# Reshaping a minibinder against a GxxExxY protein

The starting design is a 66-residue minibinder that lays three beta strands against its target, a GxxExxY protein from the Parcubacteria group. Every structure and binding effect described here is inferred by computation, not measured.

Target sequence: MSIQKKALRMTTNKTDAKILHPELSFAIVGACFDVHNELGRFAREKQYADALEERFRADGLRYVREFRLGDSRNVVDFLVEEKIILELKTVRFLTTSYFRQIQNYLQQARVDLGLLINFSDIALQPRRILRISDSHSQSFVDSPGSHSDPFVDSDGPIRI

Starting binder: MKLSEDKIKSISFDPYLDENGNLVVIAYVQLKDTDDEEEIKKVVIEEMKKDGIDIDKSFEIFIYLK

The two are predicted to dock like this:
Amino acid sequence: MSIQKKALRMTTNKTDAKILHPELSFAIVGACFDVHNELGRFAREKQYADALEERFRADGLRYVREFRLGDSRNVVDFLVEEKIILELKTVRFLTTSYFRQIQNYLQQARVDLGLLINFSDIALQPRRILRISDSHSQSFVDSPGSHSDPFVDSDGPIRI
Amino acid sequence: MKLSEDKIKSISFDPYLDENGNLVVIAYVQLKDTDDEEEIKKVVIEEMKKDGIDIDKSFEIFIYLK
């Protein structure tokens, strides 16, 4: 018997805003909260990943742990349901470089949503990172004078 | 949070801008001992005010309960 998880919505005003993968991200974040409550904030990153993997299996989520991005040396901690990249950290604070790294991973994997979770936080603060559209990015990147080299698309995006 | 220690274990907020520039706020709420939806919504509003989030602006709030 699975524990029922609840989601509530409230709107201060009508908006066109949408949340990517709301049910899946809710399940992932719920597992992260459970693991954080169980292990506390001073475990090693591998211990959080091991506990999360166990919970993903118990919740019936499909995932790949340590998913390699094509031929690159880049490995993400989890790809969940082929839809969300999950990156775990055990750092004092999150830096801009971590956010940029995940944005690059999303582009390579052609995945629209990343979740960045720092288990060293006293209260877990999940962060959503959205993929920047390739066609939109190309429009702005083609400005003259930005780079000496022409835009070069690699031999295709990294397959998931 | 201390404000809801009898009923709510923790609240965290993830404000972000969507693809159209609209503010979206996700509230992650861990419960201890309540299922009163209106009370949860009130606590989330009060915590947003304390964190300096302007509740008079137009945005969408999603409250994930665990």

The binder's third strand pairs, backbone to backbone, with a stretch near the target's N-terminus that includes Leu8 and Met10. Side chains from its second and third strands rest on target Ile19 and on a target helix bearing Phe26, Val29 and Phe33. The first strand runs beside the target segment from Leu124 to Leu130, where binder Asp14 forms a salt bridge with target Arg127.

Each mutant is made from the running best and compared with it, beginning with this design.

## Phe62→Leu

What happens when a third-strand aromatic ring gives way to leucine? The change is predicted to be tolerated, with no gain, and is not kept. Binder Phe62 rests against target Arg9 and Ile19, whereas leucine only grazes target Ala7 and Leu8. The phenylalanine's contacts seem to contribute little.

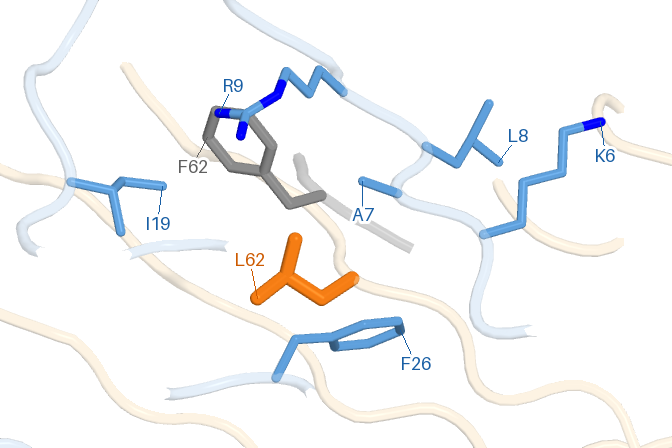
Phe62→Leu near target Ala7, Leu8, Arg9 and Ile19, with the old side chain gray, the new one orange and target residues blue. These views use one predicted model apiece and draw its polar contacts as dashes; the text follows the consensus of the predictions, so the two can differ.

## Ile63→Glu

Can the next position along take a charge? The prediction is about level, and isoleucine stays. Binder Ile63 pairs its backbone with target Leu8 and lies against that residue and target Met10. Glutamate seems a poor match for such greasy neighbours, but the mutant cannot be placed reliably, so the tie goes unexplained.

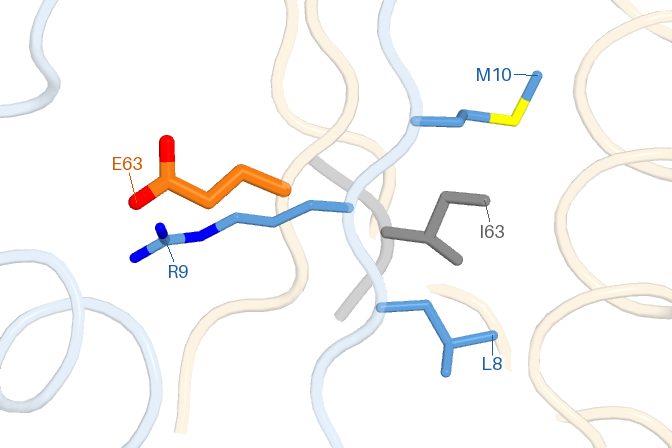
Ile63→Glu, laid onto the earlier design's pose, beside target Leu8, Arg9 and Met10.

## Phe62→Trp

How does a larger ring fare at position 62? This mutant comes out far ahead in the prediction and becomes the running best. Where phenylalanine meets target Arg9 and Ile19, tryptophan spans from target Ile19 to Pro22, Ser25 and Phe26 on the target helix. Its broad double ring probably fills space that the single ring leaves open. Binder Asp14 also gains contact with target Pro126, and binder Tyr64 hydrogen-bonds to the backbone of target Phe26.

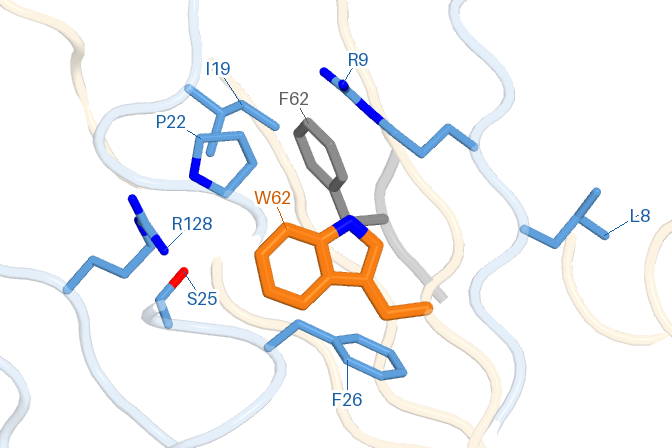
Phe62→Trp among target Ile19, Pro22, Ser25 and Phe26, with the old binder laid onto the new pose.

## Lys9→Arg

Does it matter which positive residue sits here on the first strand? Predicted affinity is higher with arginine, which joins Trp62 in the running best. The lysine hydrogen-bonds to target Asn37, while the arginine lies against it. Arginine's flat tip may suit that amide, though the contacts alone do not establish why it helps.

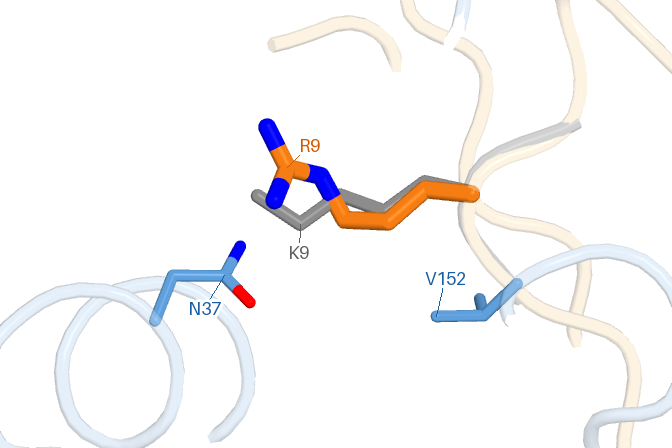
Lys9→Arg near target Asn37 and Val152, with the old binder laid onto the new pose.

## Ile26→Leu

Are these two isomers interchangeable on the second strand? The predicted effect is strongly negative, so isoleucine remains. Binder Ile26 sits snugly against target Ile19 and Arg128, both of which leucine merely brushes. The binder shifts, and its Val24 loses target Ile19 too. With size and greasiness unchanged, the position of the side chain's branch is the likely cause.

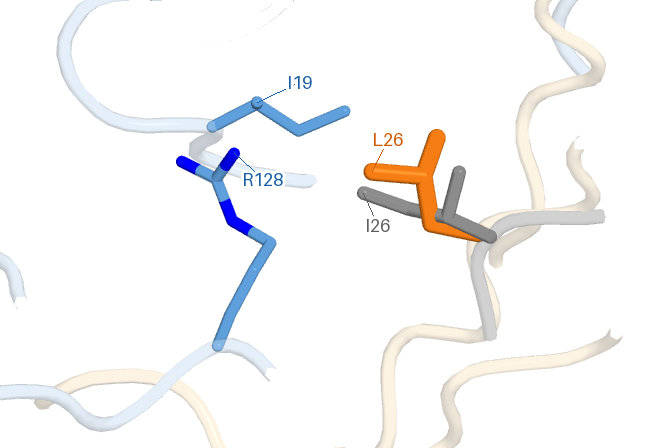
Ile26→Leu beside target Ile19 and Arg128.

## Glu60→Ile

What if a third-strand acid becomes hydrophobic? The mutant is less likely to bind, by the model, and is set aside. Binder Glu60 forms a salt bridge with target Arg9 and touches target Thr11 and Ile19. Isoleucine instead pairs its backbone with target Asn13, in a shifted pose that takes binder Val24, Ile26 and Trp62 off target Ile19. That rearrangement may matter more than the missing charge.

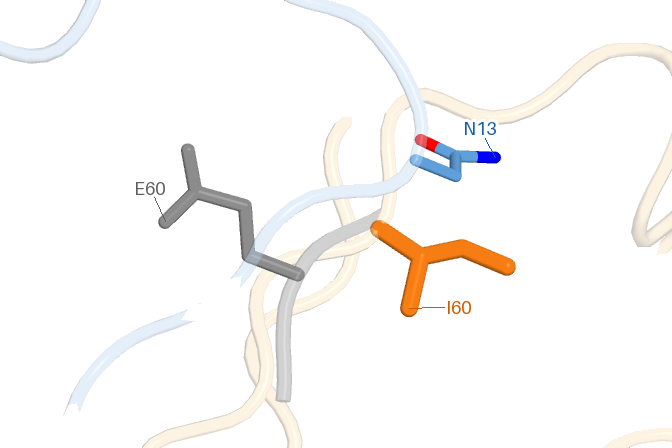
Glu60→Ile beside target Asn13, with the old binder laid onto the new pose.

## Tyr28→Thr

Can a small residue that favors strands replace this second-strand tyrosine? The change is predicted to be severely damaging and is dropped. Binder Tyr28 bridges target Val29 and Phe33 on the helix and target Pro126 in a loop. Threonine is presumably too short to do the same, although the mutant's placement is too uncertain to tell.

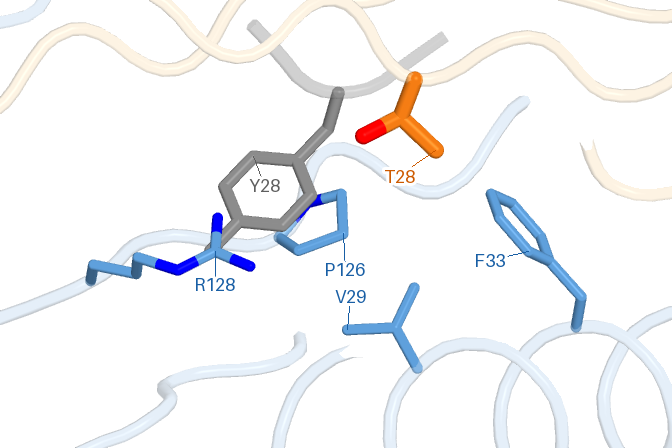
Tyr28→Thr with target Val29, Phe33, Pro126 and Arg128.

## Tyr64→Leu

How does leucine do in place of the third strand's tyrosine? It comes out far behind in the prediction, and tyrosine stays. Binder Tyr64 covers target Phe26, Val29, Gly30 and Phe33, and hydrogen-bonds to the backbone of the first. Leucine reaches only the two phenylalanines, the pose moves, and binder Asp14 loses its salt bridge to target Arg127. A flat ring tipped with a hydroxyl appears to fit this helix face better.

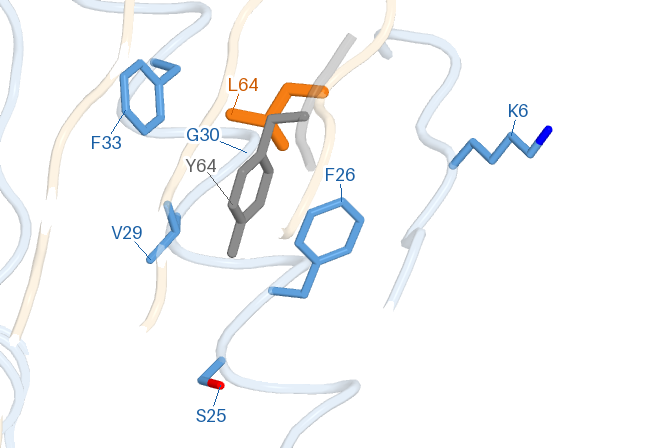
Tyr64→Leu against target Phe26, Val29, Gly30 and Phe33.

## Pro15→Val

What comes of replacing a first-strand proline with valine? Predicted affinity is much lower, so the proline is retained. Binder Pro15 has only a glancing contact with target Arg127, and no dependable pose emerges for the mutant. Contacts do not explain the loss, but proline's restricted backbone may help shape the strand.

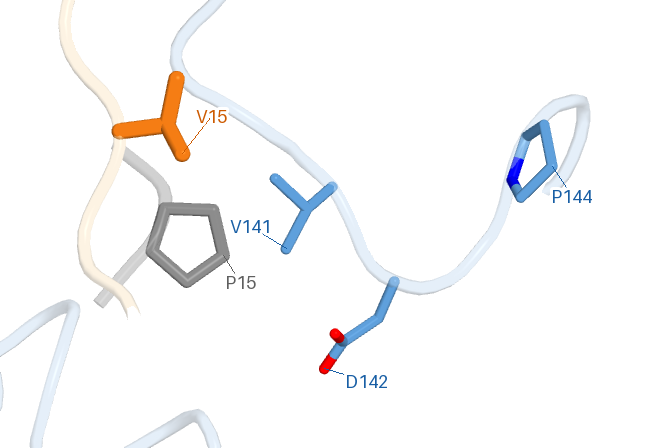
Pro15→Val with target Val141, Asp142 and Pro144.

## Lys32→Gly

Does removing a side chain from a binder loop make a difference? By the model, this mutant is far less likely to bind, and it is discarded. Neither residue holds a lasting contact with the target. Even so, the pose changes, and binder Phe13 loses its backbone hydrogen bond to target Gln125 while binder Asp14 leaves target Pro126. Glycine's flexibility might unsettle the sheet from a distance.

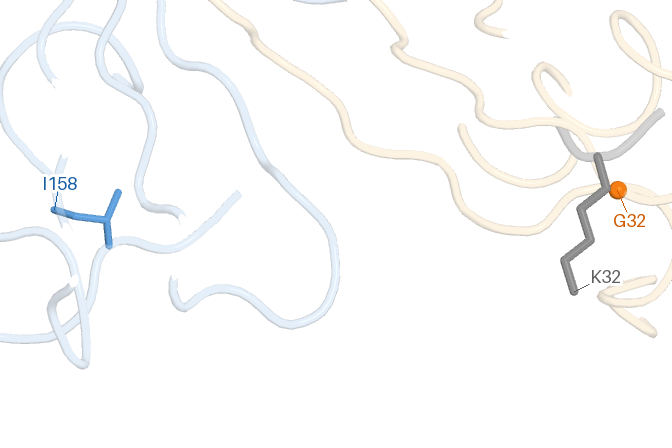
Lys32→Gly with target Ile158.

## Phe59→Glu

What does an acid do at the start of the third strand? The predicted effect is large and negative, leaving the running best as it is. Binder Phe59 leans on target Thr12 and pairs with its backbone, whereas glutamate meets target Thr15. As the binder moves, its Val24 and Glu60 lose target Ile19. The ring may help keep this end of the strand aligned.

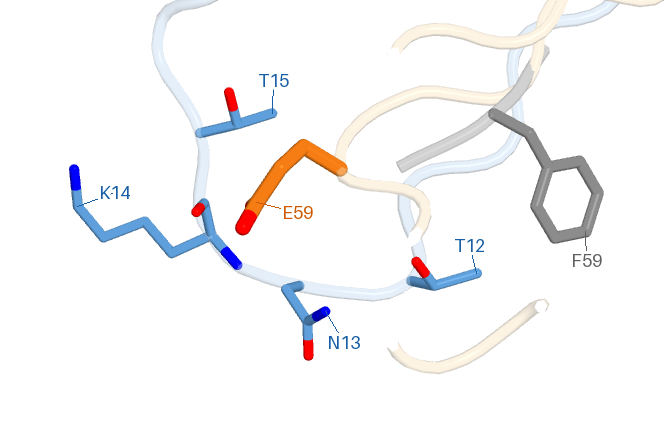
Phe59→Glu along target Thr12 to Thr15, with the old binder laid onto the new pose.

## Trp62→Tyr

How does tyrosine compare with tryptophan at position 62? It falls far behind in the prediction, and Trp62 is kept. Tryptophan touches target Ile19, Pro22, Ser25 and Phe26, but tyrosine holds only the last of these. The pose shifts as well, costing first-strand contacts with target Gln125 and Pro126. This suggests that the site rewards tryptophan's size and shape, beyond simply being aromatic.

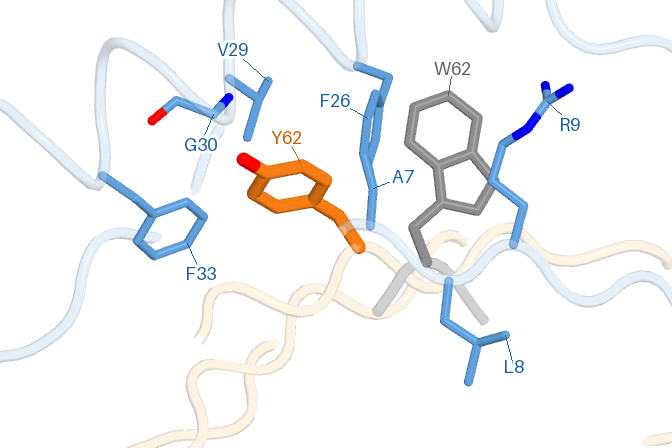
Trp62→Tyr near target Arg9, Phe26, Val29 and Phe33.

## Ser10→Thr

What does one added methyl group do on the first strand? It lowers predicted affinity, so serine stays. Binder Ser10 skims target Phe33 and Ala123, and threonine settles more firmly on that alanine. The closer contact does not account for the setback.

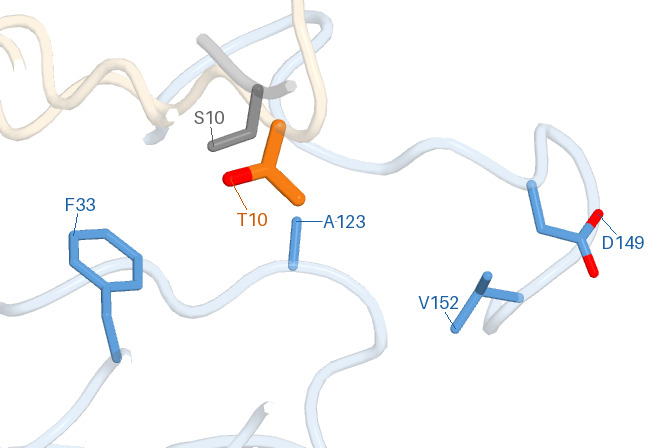
Ser10→Thr with target Phe33, Ala123, Asp149 and Val152.

## Gln30→Ile

Does this second-strand position prefer a polar or a hydrophobic residue? Isoleucine is predicted to be damaging and is not adopted. Both side chains lie against target Phe33, but only glutamine also hydrogen-bonds to target Asn37. It probably suits this boundary between greasy and polar surface because it has both a hydrocarbon stem and an amide tip.

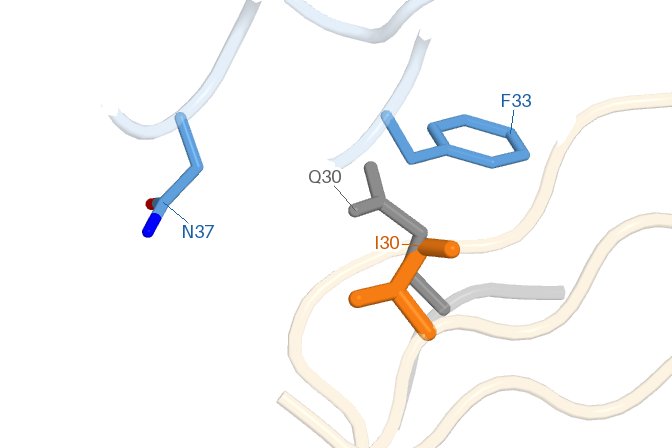
Gln30→Ile beside target Phe33 and Asn37.

## Ile11→Leu

How does an isomer swap play out on the first strand? The prediction hardly moves, and the running best keeps isoleucine. Binder Ile11 has no consistent partner on the target, and leucine only just reaches target Ala123. The position seems peripheral to the interface.

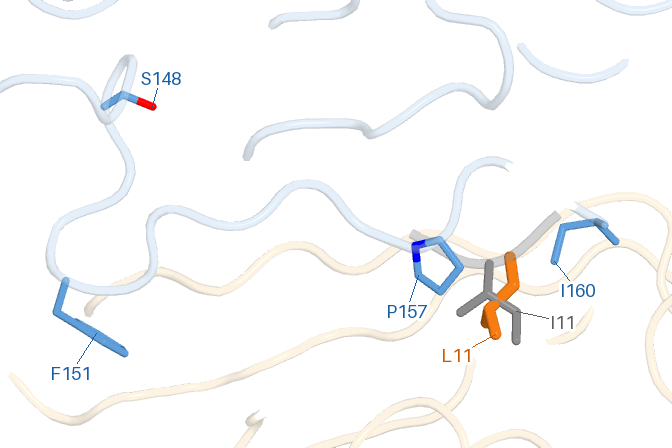
Ile11→Leu with target Ser148, Phe151, Pro157 and Ile160.

## Ser58→Pro

What if proline enters the loop before the third strand? The change is predicted to be advantageous and is carried forward with binder Arg9 and Trp62. Serine scarcely reaches target Ala17, while proline rests against it. Farther off, binder Lys66 gains a hydrogen bond to the backbone of target Gly30 and closer contact with target Asp34. Proline may offer a small nonpolar surface while also stiffening the loop.

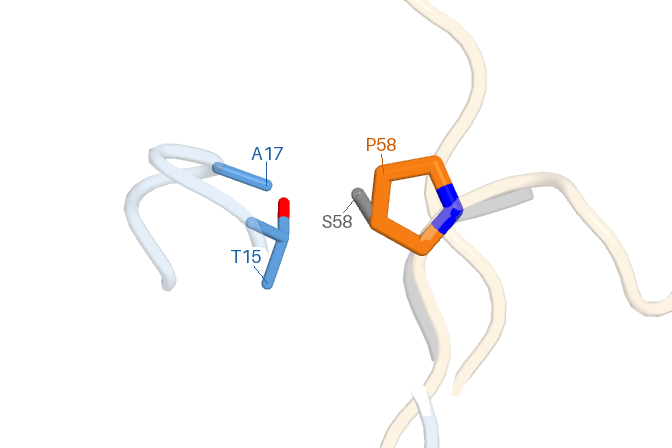
Ser58→Pro near target Thr15 and Ala17, with the old binder laid onto the new pose.

## Ile63→Val

Can third-strand position 63 be trimmed by one carbon? The predicted effect is neutral, so the change is not taken up. Both residues touch target Leu8, and valine also pairs with its backbone. The extra carbon appears to add little here.

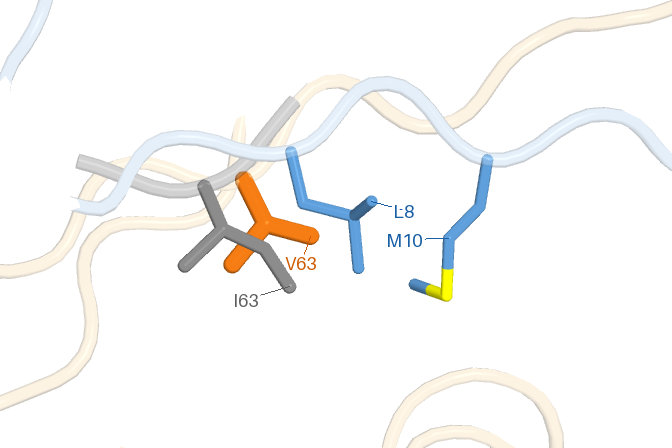
Ile63→Val beside target Leu8 and Met10.

## Asp51→Asn

What follows from neutralizing an acid on the binder's second helix? The mutant is about as likely to bind, by the model, and aspartate remains. Neither residue engages the target steadily, which fits the result. Binder Pro15 picks up a contact with target Phe151, without evident benefit.

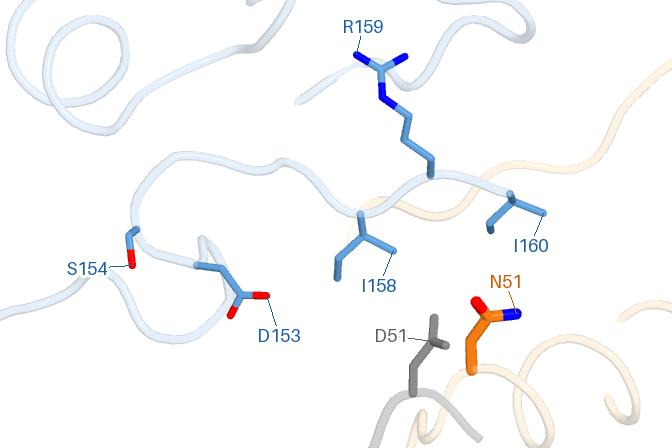
Asp51→Asn with target Asp153, Ser154, Ile158 and Arg159.

## Glu60→Gln

Does position 60 need its charge if its shape is preserved? Predicted affinity is essentially unchanged, and the running best stands. Glutamine gives up the salt bridge to target Arg9 but stays against target Ile19. Set beside the isoleucine mutant, this suggests that a long, flexible, polar side chain matters more here than the charge.

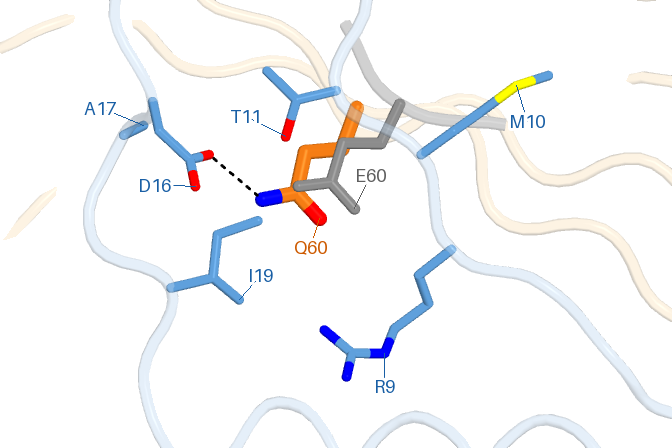
Glu60→Gln near target Arg9, Thr11 and Ile19.

## What this target wants from a binder

The best design overall carries Lys9→Arg/Ser58→Pro/Phe62→Trp. It comes out far ahead of the starting design in the prediction, and its interface is modelled with confidence.

Final binder: MKLSEDKIRSISFDPYLDENGNLVVIAYVQLKDTDDEEEIKKVVIEEMKKDGIDIDKPFEIWIYLK

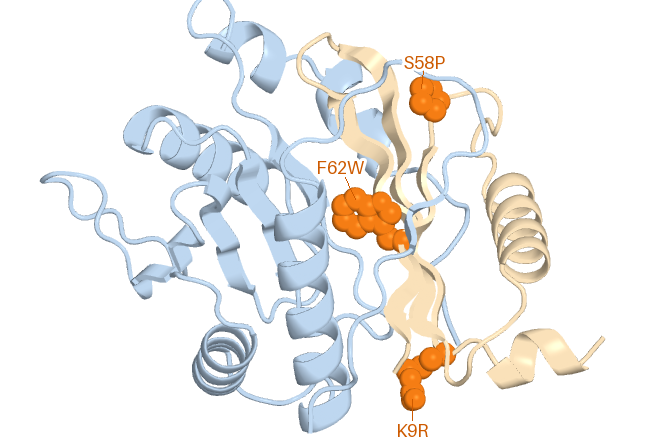
The whole final complex, with the target pale blue, the binder pale orange and the Lys9→Arg/Ser58→Pro/Phe62→Trp side chains as orange spheres.

The predictions favor a sheet that pairs with the target's N-terminal strand and presents large aromatic side chains to its helix. Binder Trp62 reaches from target Ile19 to that helix, while binder Tyr28 and Tyr64 cover the surface around target Val29 and Phe33. Target Ile19 looks like a hub, best met by isoleucine at binder position 26 and by glutamate or glutamine at 60.

Around this core, the model prefers glutamine at binder position 30, where it can hydrogen-bond, along with proline at 58 and serine at 10. It also prefers arginine to lysine at 9, although that residue has no clear target contact in the final complex. Conservative changes at binder positions 11, 51 and 63 make little predicted difference.

The predictions argue against shrinking the central aromatics, moving the branch of binder Ile26, putting isoleucine at 30 or 60, or replacing binder Phe59 with an acid. They also call for care with residues that have little target contact: valine at binder position 15 and glycine at 32 both carry large predicted costs, perhaps because the interface depends on the shape of the backbone behind it.